The target is a transcriptional regulatory family protein from Actinomycetes, possibly a single domain of it: MQAGDLMVDIDAGVAARDGHRLDLTATELRLLAFLLEQRGRIVSAGQILTAVWGYDAYDPNLVQVHISGLRRKLEAHGPRILHTVRGIGYRLQPQRS

The starting nanobody, numbered sequentially rather than by an antibody scheme: QVQLQESGGGLEQPGGSLRLSCATSGVISSIDYVGWYRQAPGKQRELVATFDSSGYTYYADFVEGRFTISRDNAKNTVYLQMNGLRPEDTAVYYCHATVYSRRYGGAENYWGQGTQVTVSS

In silico complex, binder last:
């Protein structure tokens, strides 16, 4: 998967931003892949729980922790592209390369 | 397939200290995050502190430098050192792990049974 400055290869277990390898956990790689599939759209914590954990139990603090971890790793190699839309969810906006 | 056992809770005075322990066992090779959440009566469970698998630590804002998460990989144990305890820290503290499951093809959450921390008012 590629969009803008992001590359994700789930089968190889690899992600990169602007050519720099990201040191993601397996859960974070799955999360990034989902966000990249939904790029430009706002996704809720519930949608993330279903996509990454495969259940619809509501635990927004769990999602928030994983978003914070992923965002930190993305921001090591560029400006913020993973946005929190307060009260609604999260949006990934890859930077055009 | 991951078992989490907390210990170290108890009653403490404001300004006091406690050290919580979480022993992990079972299939631990895929633990992506391990750490501590807490739940006070009538409130949602909230993050206290967690490690990711690369060793980076995350703390909730309310911790304000008072708590320190650490681990001993040889003992498969995660600790929470709690200093400067306040009455609002009174809660059940849970060890939590997020594990990526290759069999399931997704992430799974495991929770311990909880340990009570009570800080007198």
């Amino acid at each position: 998967m590629q969009a803008g400055d992001l590359m994700v290869d789930i089968d190889a277990g690899v992600a990169a931003r602007d050519g720099h390898r990201l040191d993601l956990t397996a859960t974070e790689l799955r999360l990034l892949a989902f966000l990249l599939e939904q790029r430009g759209r706002i996704v809720s914590a519930g949608q993330i729980l279903t996509a990454v954990w495969g259940y619809d139990a509501y635990d927004p603090n769990l999602v928030q922790v994983h978003i914070s971890g992923l965002r930190r790793k993305l921001e090591a190699h560029g400006p913020r592209i993973l946005h929190t839309v307060r009260g609604i969810g999260y949006r990934l906006q890859p930077q055009r390369s | 397939q991951v078992q989490l056992q907390e210990s170290g809770g108890g009653l403490e005075q404001p300004g006091g200290s406690l050290r919580l322990s979480c022993a992990t066992s079972g299939v631990i090779s895929s633990i992506d995050y391990v750490g501590w959440y807490r739940q006070a009566p009538g409130k949602q469970r909230e993050l206290v502190a967690t490690f990711d698998s690369s060793g980076y630590t995350y703390y909730a804002d309310f911790v304000e430098g008072r708590f320190t998460i650490s681990r001993d990989n040889a003992k498969n144990t995660v600790y929470l050192q709690m200093n400067g305890l306040r009455p609002e820290d009174t809660a059940v503290y849970y060890c939590h792990a997020t594990v990526y499951s290759r069999r399931y093809g997704g992430a799974e959450n495991y929770w311990g049974q909880g340990t009570q921390v009570t800080v007198s008012s």

Every structure and every effect on binding described here is predicted by computation, not measured.

## Design 1

We begin with proline in place of the binder's Ser54, in CDR2, and aspartate in place of Gly106, in CDR3. The serine grazes the target's Asp23 and Lys73, and the glycine grazes Val52. This design ranks far worse than the start, our first template. No reliable pose emerges, perhaps because both changes restrict loop backbones.

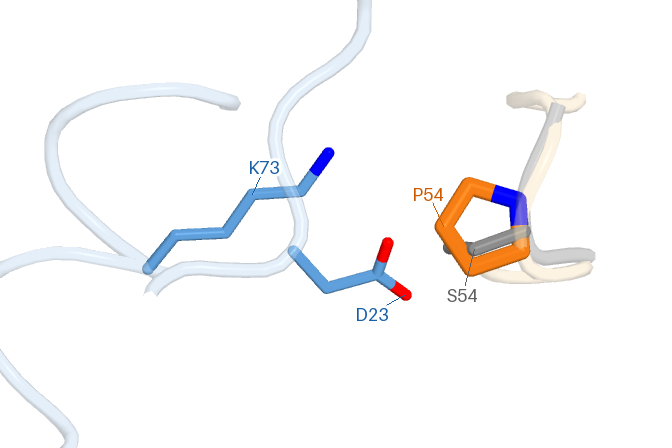
Proline in place of Ser54, overlaid on the earlier pose near Asp23 and Lys73, with the old side chain gray, the new one orange and target residues blue. Each close-up shows one of several predicted models, with close polar atoms joined by dashes; the text goes by what most predictions agree on, which may be fewer bonds.

## Design 2

Next, in CDR3, leucine replaces Tyr100, which rests on the target's helical Ala26, and serine replaces Tyr104, which brushes Gly54. The ranking is far worse. The binder's placement becomes uncertain, possibly for want of a broad ring against that helix.

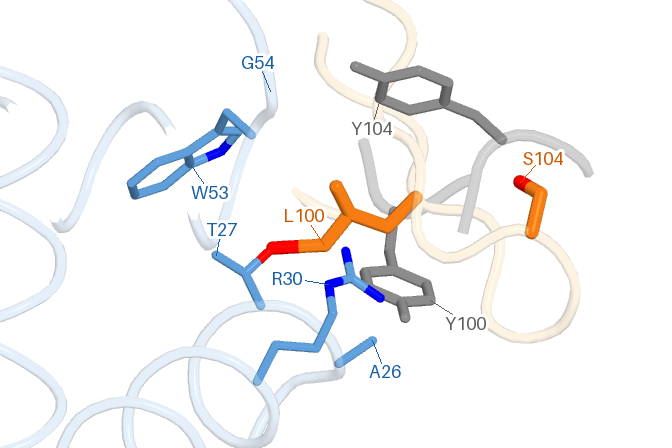
Leucine at 100 and serine at 104, with target Ala26, Arg30 and Gly54.

## Design 3

Now take methionine in place of CDR1's Asp32 and lysine in place of Ser54. The aspartate lies against the target's Thr25 and Thr27, hydrogen bonding to Thr27's backbone and side chain. The pair ranks far worse, with no dependable pose. Methionine is a poor substitute for those bonds, and lysine may repel the target's Lys73.

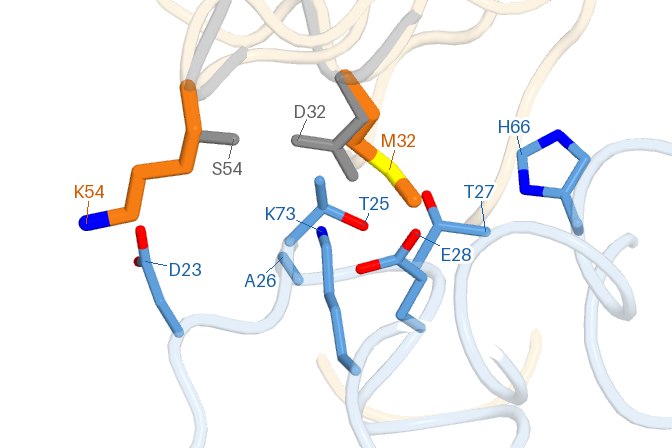
Methionine at 32 and lysine at 54, overlaid on the earlier pose by target Thr27 and Lys73.

## Design 4

Here leucine replaces CDR2's Ser53, which skims the target's Thr25, and phenylalanine replaces CDR3's Asn109, which hydrogen bonds to Trp53 and Tyr55. It ranks far worse. The complex is unresolved, so crowding by these larger, nonpolar residues is only a guess.

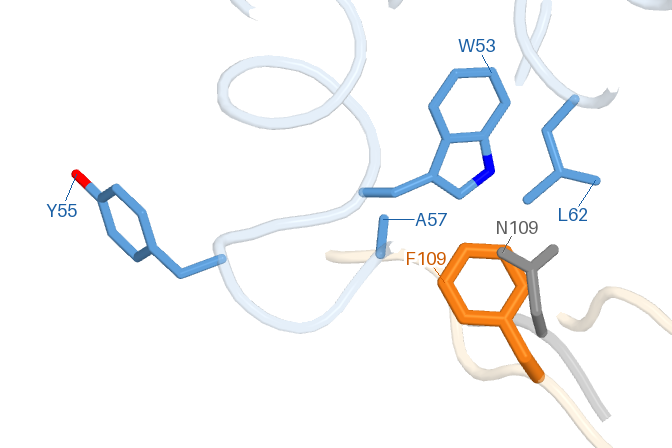
Phenylalanine at 109, with target Trp53 and Tyr55.

## Design 5

We put glutamine in place of Asp52 and serine in place of Thr98. The CDR2 aspartate forms a salt bridge with the target's Lys73 but sits near the like-charged Glu28; the CDR3 threonine contacts Thr27, Trp53 and His66. Far worse is the result, and no pose is trustworthy. Losing the bridge may outweigh any relief from repulsion.

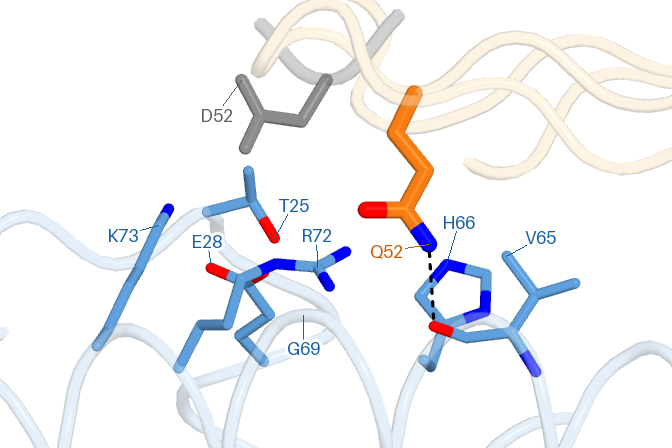
Glutamine at 52, with target Glu28 and Lys73.

## Design 6

Histidine takes the place of Tyr104, at the edge of the target's Gly54, and serine that of Asn109, the partner of Trp53 and Tyr55. This design ranks better and becomes the template. His104 makes no lasting contact, and Ser109 only grazes the target's Trp53, Tyr55 and Leu62. Their contacts don't explain the gain, though smaller residues might let CDR3 settle more comfortably.

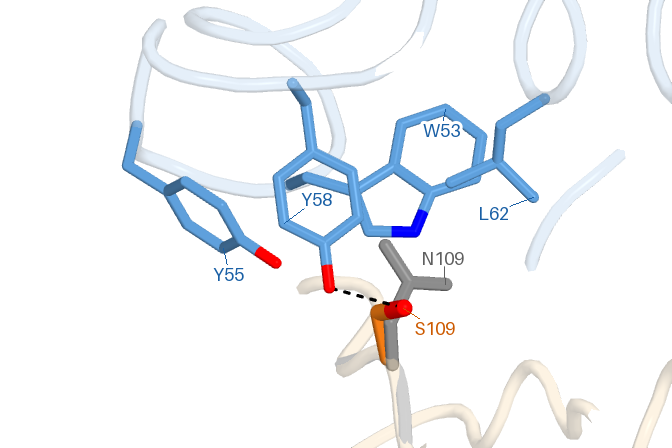
Serine at 109, with target Trp53, Tyr55 and Leu62.

## Design 7

With His104 and Ser109 carried forward, tyrosine replaces Asp52, the partner of the target's Lys73, and isoleucine replaces CDR3's Glu108, which skims Trp53. We get a far worse ranking and no reliable pose. Like glutamine, tyrosine gives up the salt bridge, which may be the common problem.

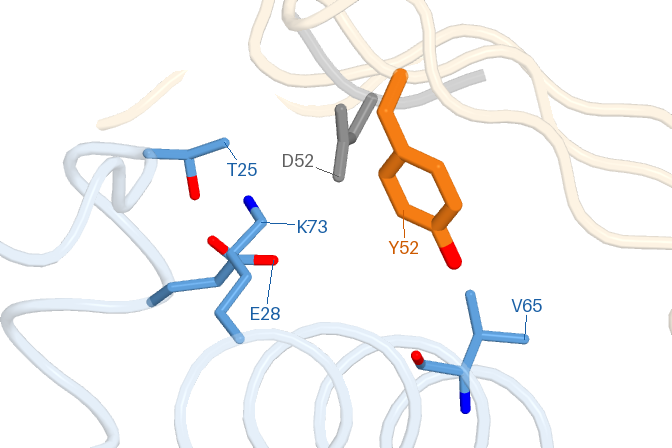
Tyrosine at 52, overlaid on the earlier pose by target Glu28 and Lys73.

## Design 8

Consider valine in place of Ala107 and arginine in place of Ser109. The CDR3 alanine nestles against the target's Thr27, Val52 and Trp53, with a backbone-to-backbone hydrogen bond to Val52; the serine's contacts are faint. Together they rank far worse.

Arg109 gains a salt bridge to the target's Asp59 and leans on Leu62. But the backbone bond to Val52 disappears, as does the one from framework Arg45 to the target's Asn61. Accommodating the long arginine may pull CDR3 out of position.

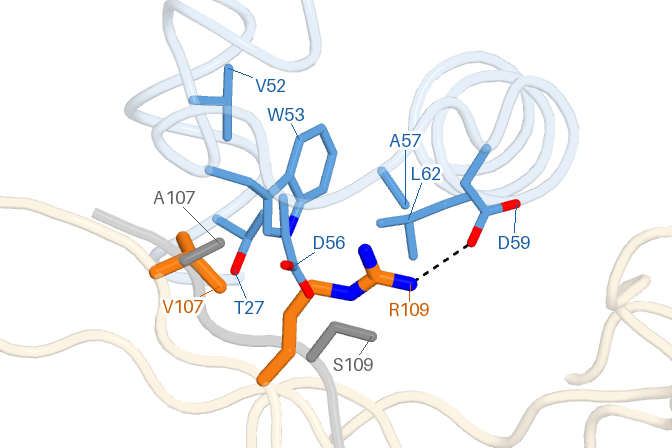
Valine at 107 and arginine at 109, with target Val52, Trp53 and Asp59.

## Design 9

Isoleucine replaces CDR3's His96, which rests on the target's Leu62, and methionine replaces Glu108, beside Trp53. The design ranks far worse. Both new residues keep the old contacts, but the binder's Tyr33 loses the target's Glu28 and Asp32 stops pressing on Thr27. Why this is so costly is unclear.

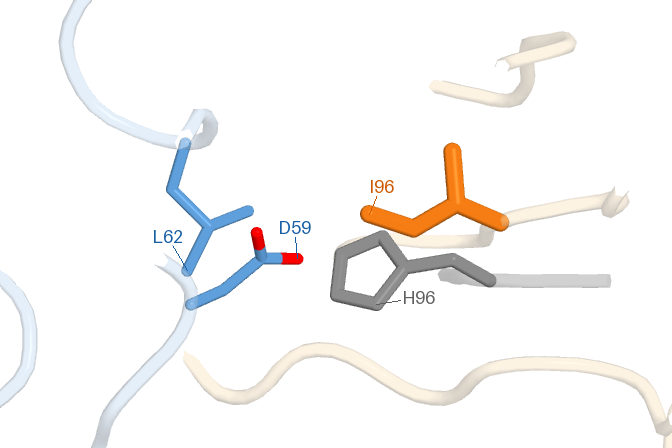
Isoleucine at 96, with target Asp59 and Leu62.

## Design 10

Now phenylalanine replaces Ser53, near the target's Thr25, and tryptophan replaces Tyr100, which in this template covers Ala26 and Arg30. The outcome is far worse. Phe53 still hardly reaches Thr25. Trp100 adds the target's Thr27, while the binder's Ala107 loses it and Ser54 loses its bond to the target's Asp23 backbone. The bigger ring may be displacing a neighbor.

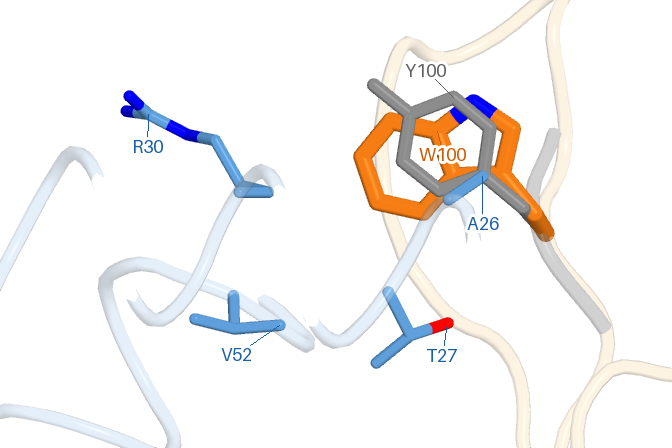
Tryptophan at 100, with target Ala26, Thr27 and Arg30.

## Design 11

We turn to tryptophan in place of CDR1's Tyr33, with glutamine in place of Glu108, at the edge of the target's Trp53. The tyrosine hydrogen bonds to the target's Glu28 and lies against Val65 and His66. This ranks far worse, and the pose is uncertain. Tryptophan may fit poorly between those helical residues.

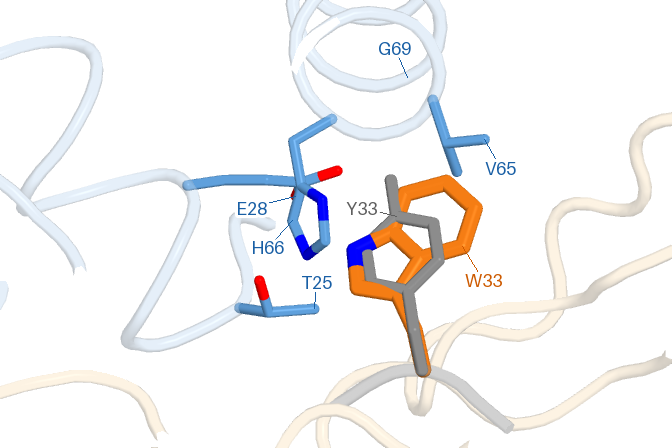
Tryptophan at 33, with target Glu28, Val65 and His66.

## Design 12

Valines replace both His96, on the target's Leu62, and Thr98, which contacts Thr27 and Trp53 and now hydrogen bonds to His66. The ranking comes out far worse, without a dependable pose. Valine keeps threonine's bulk but not its hydroxyl, which may suit this partly polar spot badly.

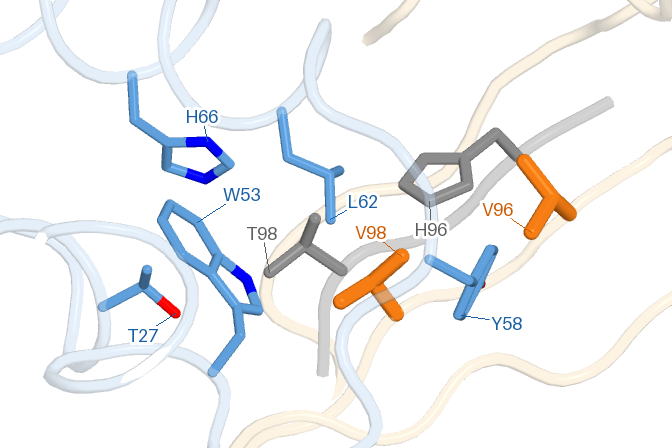
Valines at 96 and 98, with target Trp53, Leu62 and His66.

## Design 13

Phenylalanine replaces Tyr33, the partner of the target's Glu28, and aspartate replaces Ser54, which now hydrogen bonds to Lys73 and the Asp23 backbone. It ranks far worse. No firm pose emerges; the missing tyrosine hydroxyl could be responsible, as could a new negative charge near the target's Asp23.

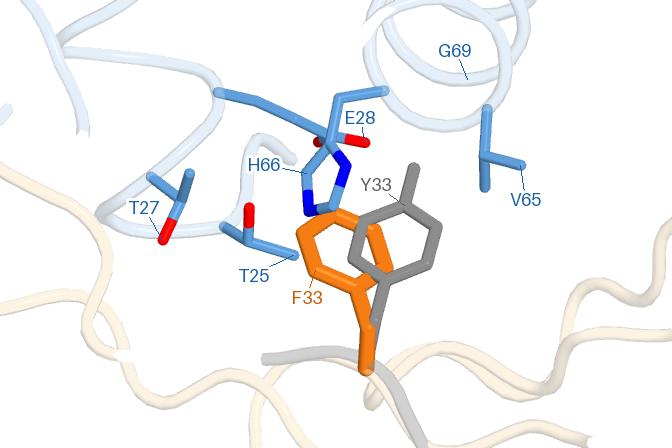
Phenylalanine at 33, overlaid on the earlier pose by target Glu28 and His66.

## Design 14

Take glycine in place of Thr98, which meets the target's Thr27, Trp53 and His66, and valine in place of Ala107, which meets Thr27, Val52 and Trp53. The pair ranks better, giving us a new template.

The pose shifts. Gly98 has no persistent contact, while Val107 rests on the target's Thr27 and Trp53 and keeps the backbone bond to Val52. The binder's Tyr33 leaves the target's Glu28 to bond with Trp53 and lie against Leu62, and framework Tyr37 bonds to the target's Asp59. Removing the side chain at 98 plausibly makes room for this arrangement. Valine also appeared in design 8, so its value seems to depend on its neighbors.

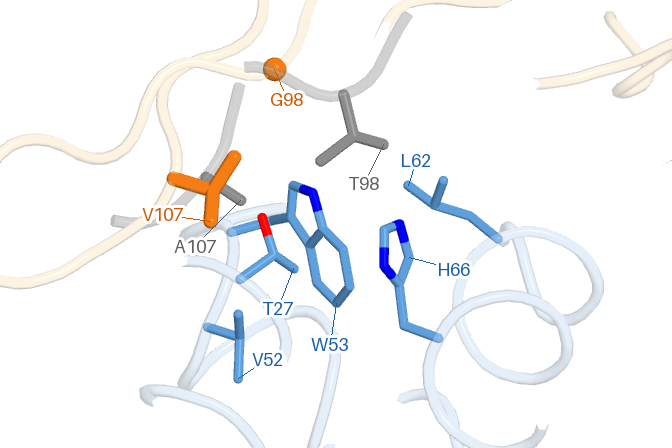
Glycine at 98 and valine at 107, with target Thr27, Val52 and Trp53.

## Design 15

Keeping Gly98 and Val107, we try valine in place of Asp32 and phenylalanine in place of Tyr100. The aspartate now bonds to the backbone of the target's Ala26 and Thr27 and to Thr27's side chain; the tyrosine covers Ala26 and Arg30. This ranks far worse, with no reliable pose. Valine cannot accept hydrogen bonds from what looks like the start of a helix, a natural site for aspartate.

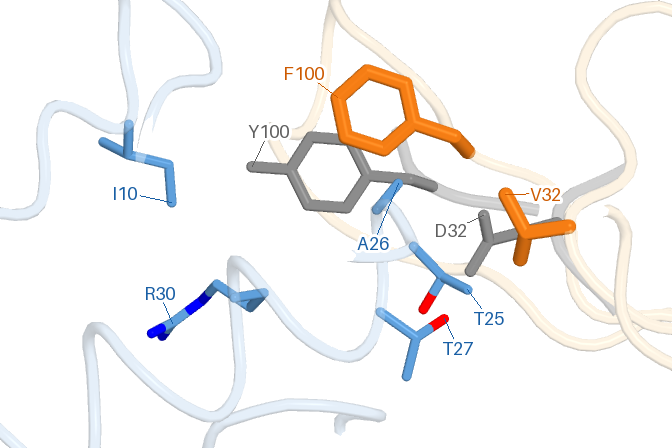
Valine at 32 and phenylalanine at 100, overlaid on the earlier pose by target Ala26, Thr27 and Arg30.

## Design 16

Lysine replaces CDR3's Arg102, which brushes the target's Ile10 and Asp11, and phenylalanine replaces Val107, seated on Thr27 and Trp53. The design ranks far worse and its placement is uncertain. Lysine preserves the charge, so an oversized ring at 107 is the likelier cause.

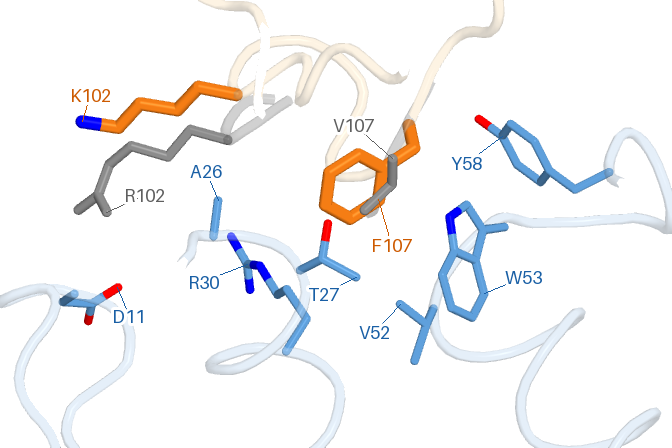
Lysine at 102 and phenylalanine at 107, with target Asp11, Thr27 and Trp53.

## Design 17

At the same sites, histidine replaces Arg102, near the target's Asp11, and serine replaces Val107, on Thr27 and Trp53. Again the ranking is far worse, without a trustworthy pose. Serine may be too polar against Trp53, although both this design and the previous one also lose the arginine.

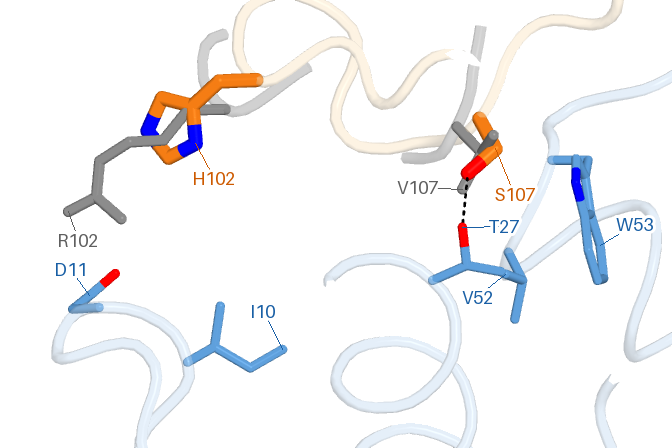
Histidine at 102 and serine at 107, with target Asp11, Thr27 and Trp53.

## Design 18

Here phenylalanine replaces Tyr100, on the target's Ala26 and Arg30, and isoleucine replaces Val107, on Thr27 and Trp53. These conservative changes rank far worse. The binder adopts a different pose, with Phe100 against the target's Arg41 through Ser44 and Ile88, and Ile107 against Ile42 and Ile88. The original site may leave little tolerance for a lost hydroxyl or an extra carbon.

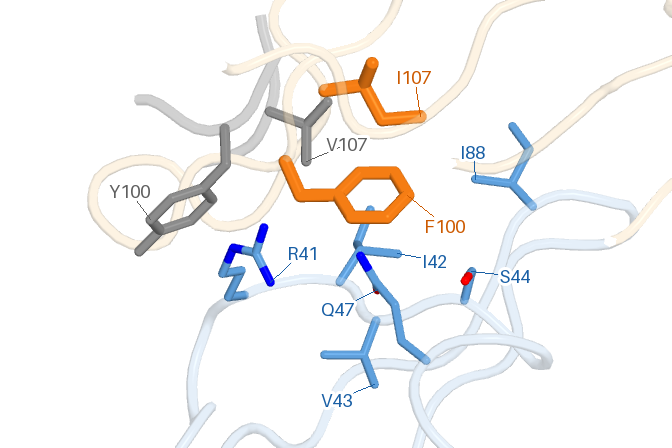
Phenylalanine at 100 and isoleucine at 107 by target Ile42 and Ile88, with the old binder overlaid on the new pose.

## What this target wants

Design 14, carrying Gly98, His104, Val107 and Ser109, is the best overall. It ranks far better than the start, and its interface is predicted with confidence.

Its sequence: QVQLQESGGGLEQPGGSLRLSCATSGVISSIDYVGWYRQAPGKQRELVATFDSSGYTYYADFVEGRFTISRDNAKNTVYLQMNGLRPEDTAVYYCHAGVYSRRHGGVESYWGQGTQVTVSS

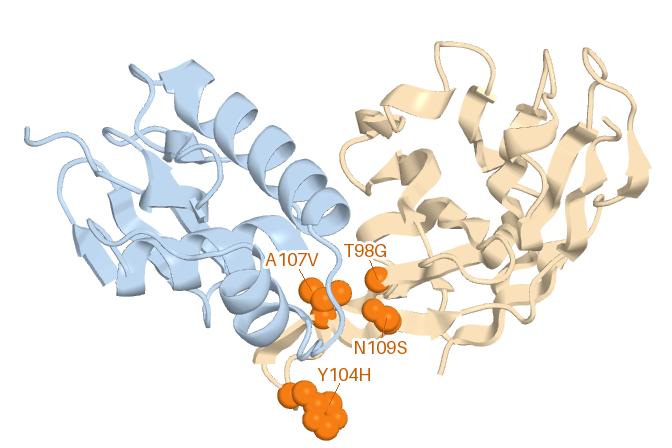
The final complex, with the target pale blue, the binder pale orange and side chains that differ from the start as orange spheres.

Because changes came in pairs, each preference is an inference. The predictions favor aspartate at binder position 32, bonding to the target's Ala26 and Thr27, and tyrosine at 100, covering Ala26 and Arg30. Around the target's Trp53, they favor tyrosine at 33 for its ring and hydroxyl, glycine at 98 for room, and a compact nonpolar residue at 107 whose backbone pairs with Val52.

Small polar residues suit the margins: the binder's Ser109 bonds to the target's Tyr55, and Ser54 to Lys73. Asp52 is worth keeping, though it now rests on the target's Thr25 without its original salt bridge. The binder's Tyr37, Leu47, Tyr56 and Tyr58 extend the interface over the target's Asp59, Asn61, Arg72 and Val65, respectively.

The predictions disfavor nonpolar replacements for Asp32, other rings at 33 or 100, and bulk at 53, 107 or 109. Against this target, making room appears to help more than adding large side chains.